Designing an antibody Fv against a hemerythrin-like metal-binding protein

The target is a hemerythrin-like metal-binding protein from Thermodesulfobacteriota: MEAILWKPCYCVGHCLIDRQHQELVHLVNFMIQKVSEQCPKPVIDAILIKLINYAERHFTDEEEVMRTINYPELEAHQKEHERLVMEVFNFKDAFDKGKVTKFDLLEFLKDWLLDHVINEDLRLKKYFL

The starting Fv, with VH and VL each numbered sequentially: VH: EVQLVESGGGLVQPGGSLRLSCAASEFTVSDYVMSWVRQAPGKGLEWVSVIDGRGYTIYADSVKGRFTISRDSSKNTLYLQMNSLRAEDTAVYYCARDRLFRGFQYWGQGTLVTVSS VL: DIQMTQPPSPLFASVGDRVTITCRASQSIYSFLAWYQQKPGKAPKLLIYKASTLQSGVPSRFSGSGSETEFTLTISSLQPDDFATYYCQQTLLLPWTFGQGTKVEIK

The predicted pose of the binder on its target:
Amino acid sequence: MEAILWKPCYCVGHCLIDRQHQELVHLVNFMIQKVSEQCPKPVIDAILIKLINYAERHFTDEEEVMRTINYPELEAHQKEHERLVMEVFNFKDAFDKGKVTKFDLLEFLKDWLLDHVINEDLRLKKYFL
Amino acid sequence: EVQLVESGGGLVQPGGSLRLSCAASEFTVSDYVMSWVRQAPGKGLEWVSVIDGRGYTIYADSVKGRFTISRDSSKNTLYLQMNSLRAEDTAVYYCARDRLFRGFQYWGQGTLVTVSS
Amino acid sequence: DIQMTQPPSPLFASVGDRVTITCRASQSIYSFLAWYQQKPGKAPKLLIYKASTLQSGVPSRFSGSGSETEFTLTISSLQPDDFATYYCQQTLLLPWTFGQGTKVEIK
Repeated sequence: MEAILWKPCYCVGHCLIDRQHQELVHLVNFMIQKVSEQCPKPVIDAILIKLINYAERHFTDEEEVMRTINYPELEAHQKEHERLVMEVFNFKDAFDKGKVTKFDLLEFLKDWLLDHVINEDLRLKKYFL
Repeated sequence: EVQLVESGGGLVQPGGSLRLSCAASEFTVSDYVMSWVRQAPGKGLEWVSVIDGRGYTIYADSVKGRFTISRDSSKNTLYLQMNSLRAEDTAVYYCARDRLFRGFQYWGQGTLVTVSS
Repeated sequence: DIQMTQPPSPLFASVGDRVTITCRASQSIYSFLAWYQQKPGKAPKLLIYKASTLQSGVPSRFSGSGSETEFTLTISSLQPDDFATYYCQQTLLLPWTFGQGTKVEIK
């Protein structure tokens, strides 16, 4: 699986949010690397836990930024964050039970991060110039 | 404010069935992860079942095959259908909004189920 | 399944005491631990999640610490409202599992 390349079009124009998105990309790319190195499942589990912890922090920080700027869709975005947490939890549960492979996990995380986390936040661009 | 109100508890004989309801206000049940947690009299807390926003369900081993968690979006209500009840199912049943990694943030006040001959 | 163990109950204390309640997990749960307070006839109330993050509206005299398998809930100066049973819960893996509870009673 190919690493995620950071693209300028992923930026929303907020220093904290953009840095946190880049760190999430880094964590997924680190997992891609460790899977390609054939590292055992406990190594992949540890990276997944780190990614989940960071995503939770990112969602909290992002919601605080949105509150500060009086973002009109804050409640809808909070619901989206709840949905995203539920998706990663369900996939982690399937992974823990051996119902999906580490390659399935990487494909899920790539789509989860790019198509949902980063893409949904592009709606913030117009509030940050 | 978020409120969860359980109902449908009562006395039932072993082998019987009961359906618990949990009416939610100030949020849409189908948008969130919801769990049932029970507490036998004088005992600790035991998780029973969870349903997520897409309808995926998971059950504790002690109730798997006997209990079914569900919801009705039109009534904004969570359900627990309990079949083949046993004495060890006697408990106060709470519904809760499950934040997964962050624990159970909102709880109802509970409904008592007593399974006794 | 991850087993959660709390010390024998009850724990006797006086108003003003510093109270510590411990919780042990049967395997590493990193920092995915929640603490609840429950008073008789009431539902549990979330105090702390992620081992050390104080839930909104919870008094600052409550704090949590620990990671991996060993966790502590601390009440820095016990108030009359704090006589209750306290449960820990691991929030890492289904099935969710709780400690058996530690009841804090008046000395």

All structures and outcomes here are computed predictions, not laboratory measurements.

How does VH V33D/VL Y30R rate as a change to predicted binding?

Result: Very harmful, most likely. In the starting design, the first reference, VH Val33 rests on target Met86 and VL Tyr30 on target Ile49. The candidate cannot be placed reliably on the target. Charged side chains probably suit these hydrophobic partners poorly, but neither substitution can be blamed individually.

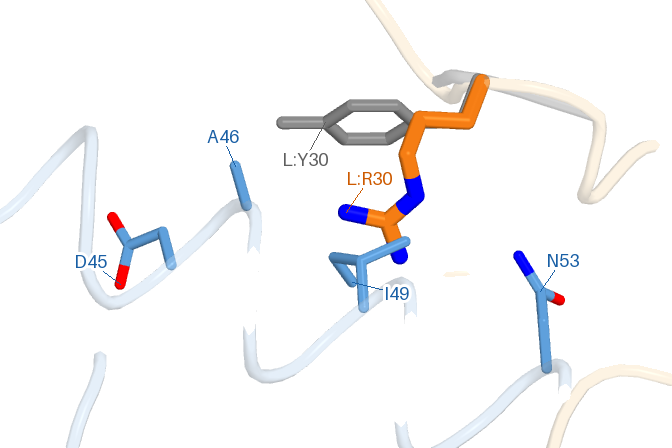
VL Y30R laid onto the earlier pose near target Asp45, Ala46, Ile49 and Asn53, with the old side chain gray, the new one orange and target residues blue. The close-ups each come from a single predicted structure, whose polar contacts are dashed; the text follows the consensus of the predictions, so the two can differ.

Is the VH V33F candidate predicted to bind more strongly than the reference?

Result: No, far more weakly. Phenylalanine keeps the position hydrophobic, yet no dependable binding geometry emerges. The space beside target Met86 may fit a compact valine but not an aromatic ring.

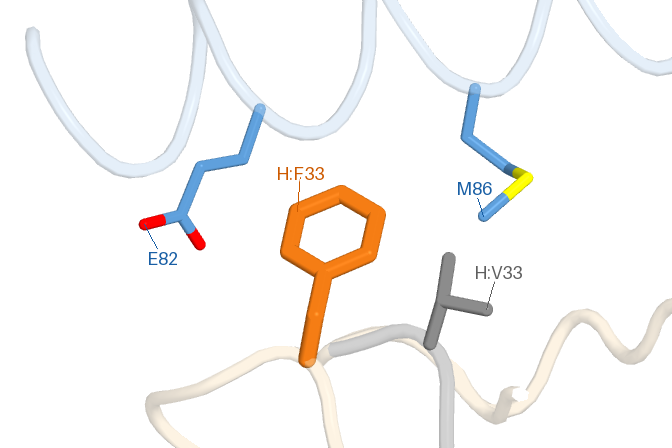
VH V33F with target Glu82 and Met86.

If VH L100H were the only difference from the reference, would predicted binding remain the same?

Result: No, it would fall sharply. VH Leu100, in CDR-H3, lies against target Met86 and Phe89, and with histidine the docking becomes uncertain. A polar imidazole is plausibly a poor substitute for leucine against those nonpolar side chains.

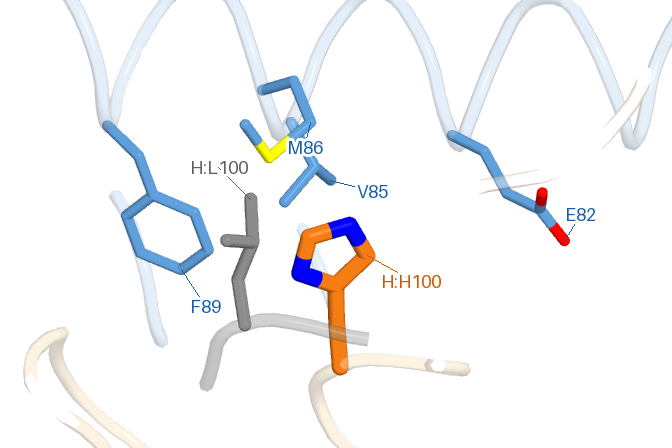
VH L100H with target Glu82, Val85, Met86 and Phe89.

What is the expected effect of VH Y32G/R54N on binding?

Result: Most likely severe harm. In the reference, VH Tyr32 leans on target Glu82, while VH Arg54 only grazes target Met86. The candidate has no trustworthy pose. Glycine removes a ring and may loosen CDR-H1, but its effect cannot be separated from that of the asparagine.

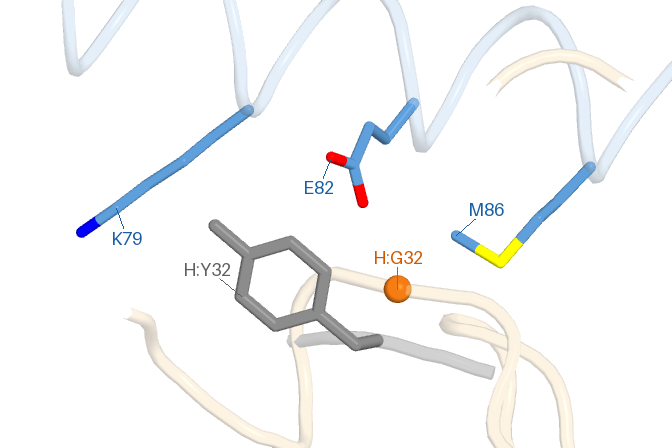
VH Y32G with target Lys79, Glu82 and Met86.

Is VL L93V a stronger predicted binder than the reference?

Result: Yes, stronger, and it becomes the reference. Leucine and the shorter, beta-branched valine both make only glancing contact from CDR-L3 with target Lys92 and Asp96, so the contacts do not explain the gain.

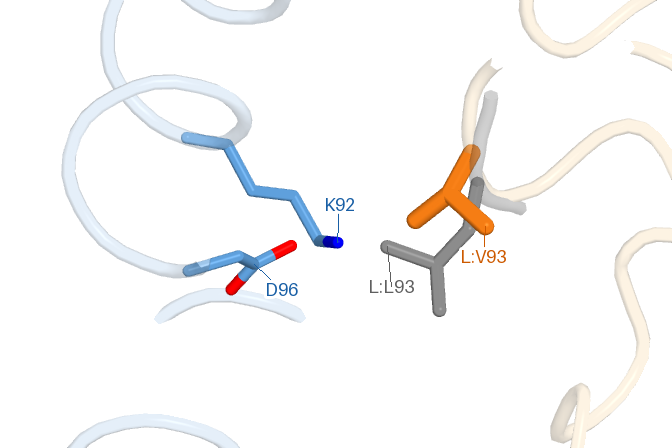
VL L93V with target Lys92 and Asp96.

With VL L94P as the only new substitution, would modelled binding stay the same?

Result: No, it would increase, and proline is carried forward. Like leucine, it sits against target Phe89, but the Fv repositions. CDR-H2 gains contacts: VH Arg54, Tyr56 and Ile58 meet target Arg83, Glu87 and Phe89, respectively. VH Asp31 and Tyr32 lose their packing against target Lys79 and Glu82, and VH Asp52 loses its hydrogen bond to target Asn90. Proline restricts the backbone and may shape CDR-L3 to favor this arrangement.

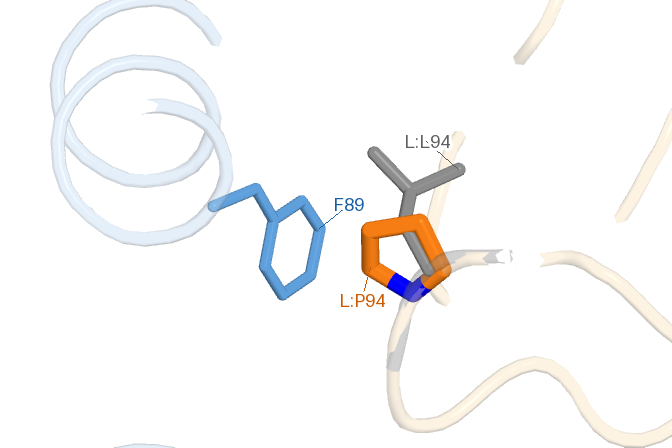
VL L94P beside target Phe89, with the earlier binder laid onto the new pose.

How does VH D31S rate for predicted binding?

Result: Neutral, most likely, so aspartate stays. VH Asp31 forms a salt bridge with target Lys79, which serine scarcely reaches, and VL Val93 also loses contact with target Ile49. The bridge appears dispensable, perhaps because water competes for both charges.

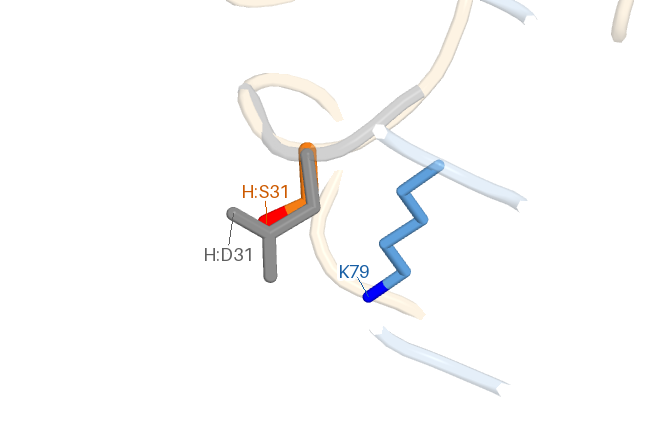
VH D31S with target Lys79.

Is VH R54E expected to bind more tightly than the reference?

Result: No, much less tightly. VH Arg54 lies against target Arg83 despite their shared positive charge. Glutamate might seem a better partner, but it forms no salt bridge and merely brushes target Met86. Meanwhile, VL Tyr30 replaces VL Val93 against target Ile49. The packing of arginine's long side chain may outweigh the repulsion.

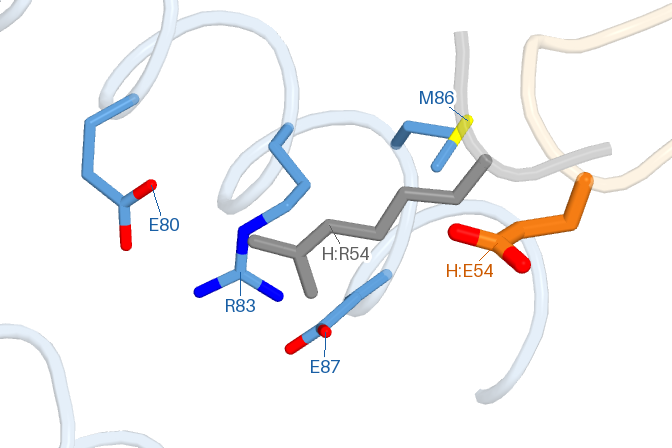
VH R54E with target Glu80, Arg83, Met86 and Glu87.

If a candidate differed from the reference only by VH V33Q/Y56V, would computed binding be unchanged?

Result: No, it would drop steeply. Glutamine hardly contacts target Met86, where VH Val33 sits. The valine replacing VH Tyr56 gives up target Glu87 and just skims Asn90. VH Ile58 and VL Val93 lose packing too. Both substituted positions appear to fit less well, and either could drive the decline.

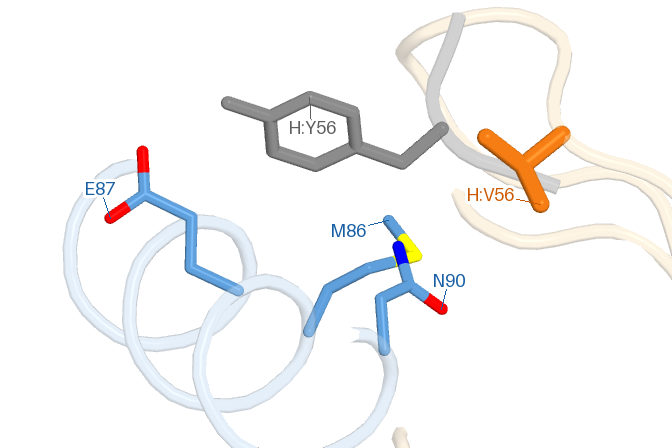
VH Y56V with target Met86, Glu87 and Asn90.

How should VH Y56I be rated for its effect on predicted binding?

Result: Strongly harmful, most likely. Isoleucine loses tyrosine's contact with target Glu87 and only grazes Asn90. The Fv moves, regaining some starting contacts but parting VH Arg54 from target Arg83 and VH Ile58 from target Asn90 and Asp93. This suggests that tyrosine's reach and flat ring matter, consistent with the valine candidate.

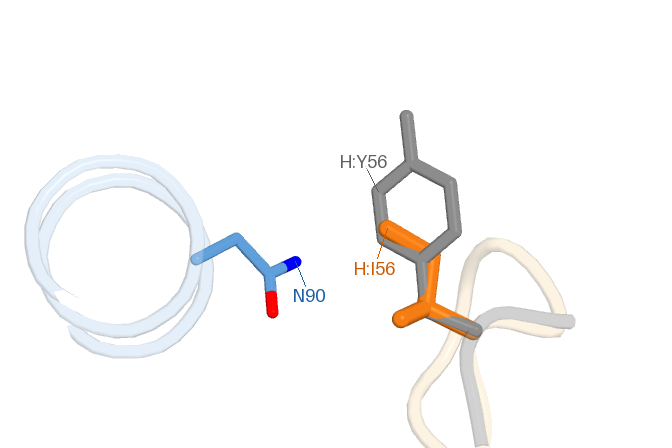
VH Y56I near target Asn90, with the earlier binder laid onto the new pose.

Does VH I58E make a stronger predicted binder than the reference?

Result: No, a far weaker one. VH Ile58 nestles against target Phe89, Asn90 and Asp93. Glutamate trades this for a salt bridge with target Lys97, and in the altered pose VH Arg54 and Tyr56 leave target Arg83 and Glu87. The new charge pair apparently cannot repay the lost CDR-H2 packing.

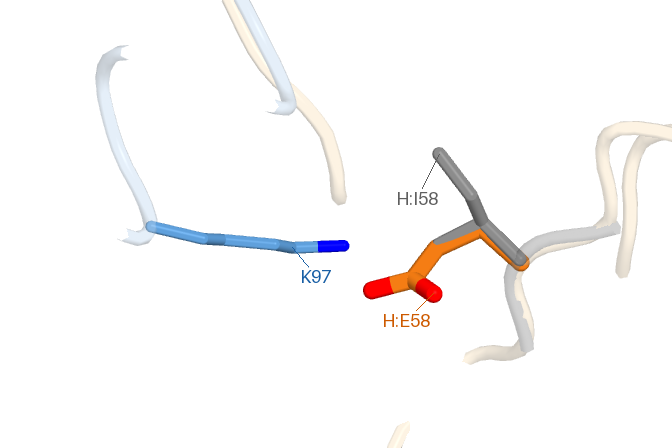
VH I58E near target Lys97, with the earlier binder laid onto the new pose.

With VH D98I/VL F32M as the only differences from the reference, would predicted binding hold level?

Result: No, it would rise, and both substitutions join the reference. VH position 98 has no consistent target contact before or after. VL Phe32 lies against target Asn53 and Glu56, and methionine keeps only Glu56. Elsewhere, VL Leu92 gains target Asn53, VL Val93 gains target Phe89, and the VH Asp31 backbone hydrogen-bonds to target Lys79. Flexible methionine may let CDR-L3 settle, or isoleucine may alter CDR-H3 from within; neither is tested alone.

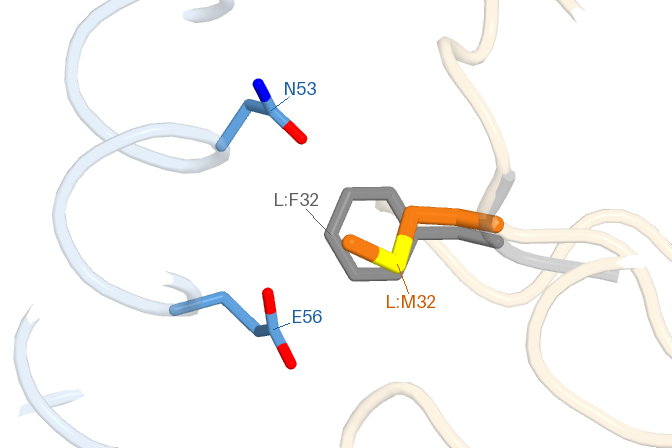
VL F32M with target Asn53 and Glu56.

How does VH Y32D rate as a modification to modelled binding?

Result: Most likely neutral, and it is not kept. By now VH Tyr32 makes only marginal contact with target Lys79. Aspartate forms a salt bridge with that lysine but sits near negative target Glu82, while positive VH Arg97 comes close to the same lysine. Attraction and repulsion may roughly cancel.

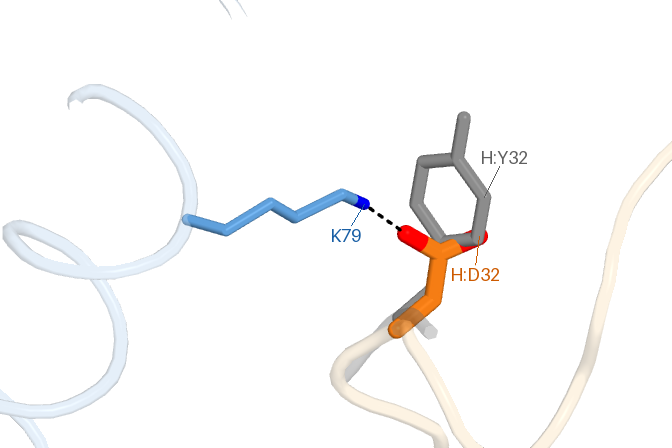
VH Y32D with target Lys79.

Is the VH F101R/VL Y30Q candidate predicted to bind better than the reference?

Result: No, far worse. VH Phe101 covers target Ile52, Glu56, Val85 and Phe89. Arginine gives up Ile52 and Phe89 while forming salt bridges with target Glu56 and Glu63 and a hydrogen bond to Thr60. VL Gln30 keeps tyrosine's contact with target Asn53, adds hydrogen bonds to it and reaches target Arg57. Lost aromatic packing plausibly outweighs these polar gains, though the paired substitutions leave the cause open.

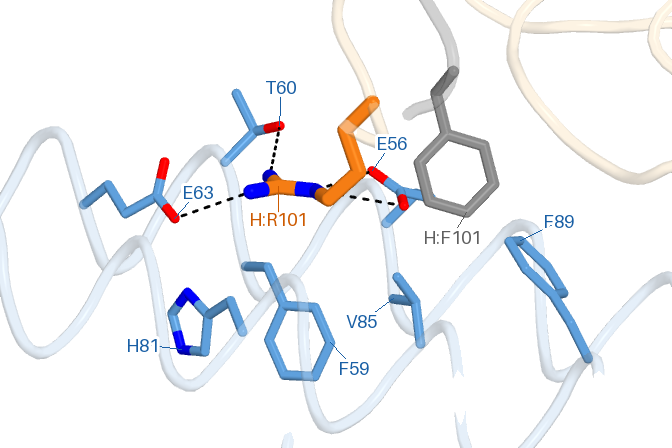
VH F101R with target Glu56, Phe59, Thr60, Glu63, His81, Val85 and Phe89.

If VH I58H were the sole change to the reference, would expected binding remain the same?

Result: No, it would decrease greatly. VH Ile58 now spans target Met86, Phe89, Asn90 and Asp93, whereas histidine finds no lasting partner. The Fv shifts, again drawing VH Arg54 and Tyr56 off target Arg83 and Glu87. Together with the glutamate candidate, this suggests that nonpolar packing here anchors CDR-H2.

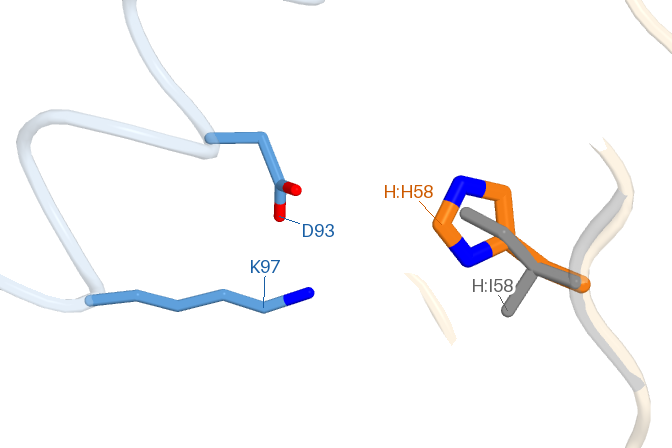
VH I58H near target Asp93 and Lys97, with the earlier binder laid onto the new pose.

How does VH Y56I/VL P94M rate for predicted binding?

Result: Harmful, most likely, so the reference stands. Methionine preserves proline's contact with target Phe89, but isoleucine loses target Glu87 with no steady replacement. The pose changes: VH Arg54 moves from target Arg83 to Met86, and VH Asp31 and Asp52 recover their original polar bonds. The loss fits the earlier VH Y56I result, but the reference has since changed, so methionine's contribution is unclear.

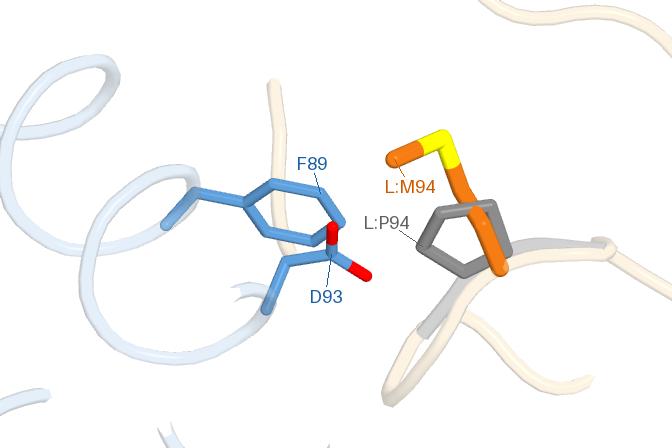
VL P94M near target Phe89 and Asp93, with the earlier binder laid onto the new pose.

The best design overall carries VH D98I and VL F32M/L93V/L94P: VH: EVQLVESGGGLVQPGGSLRLSCAASEFTVSDYVMSWVRQAPGKGLEWVSVIDGRGYTIYADSVKGRFTISRDSSKNTLYLQMNSLRAEDTAVYYCARIRLFRGFQYWGQGTLVTVSS VL: DIQMTQPPSPLFASVGDRVTITCRASQSIYSMLAWYQQKPGKAPKLLIYKASTLQSGVPSRFSGSGSETEFTLTISSLQPDDFATYYCQQTLVPPWTFGQGTKVEIK

It is predicted to bind far better than the starting Fv, and its interface is modelled with confidence.

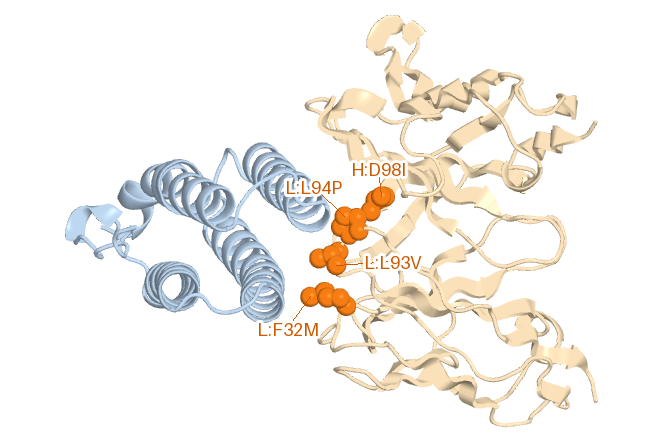
The whole final complex, with the target pale blue, the binder pale orange and the side chains that differ from the start as orange spheres.

Against this target, the predictions favor hydrophobic coverage of the helical surface around Ile52, Val85, Met86 and Phe89. Aliphatic VH Ile58 and Leu100 carry this packing alongside aromatic VH Phe101, although the last is changed only in a pair. Compact VL Val93 and rigid VL Pro94, each preferred to leucine, join the untested VL Trp96 around target Phe89. The predictions also favor a small nonpolar residue at VH 33, a long arginine at VH 54 against target Arg83, and an aromatic tyrosine at VH 56 against target Glu87. VH Ile98 and VL Met32 are supported only together, while VH 31 and 32 each tolerate a small polar replacement.

The changes to avoid, according to these predictions, are extra bulk at VH 33, shorter side chains at VH 54 or 56, and polar or charged residues in the hydrophobic core of the interface, even where they offer a new salt bridge.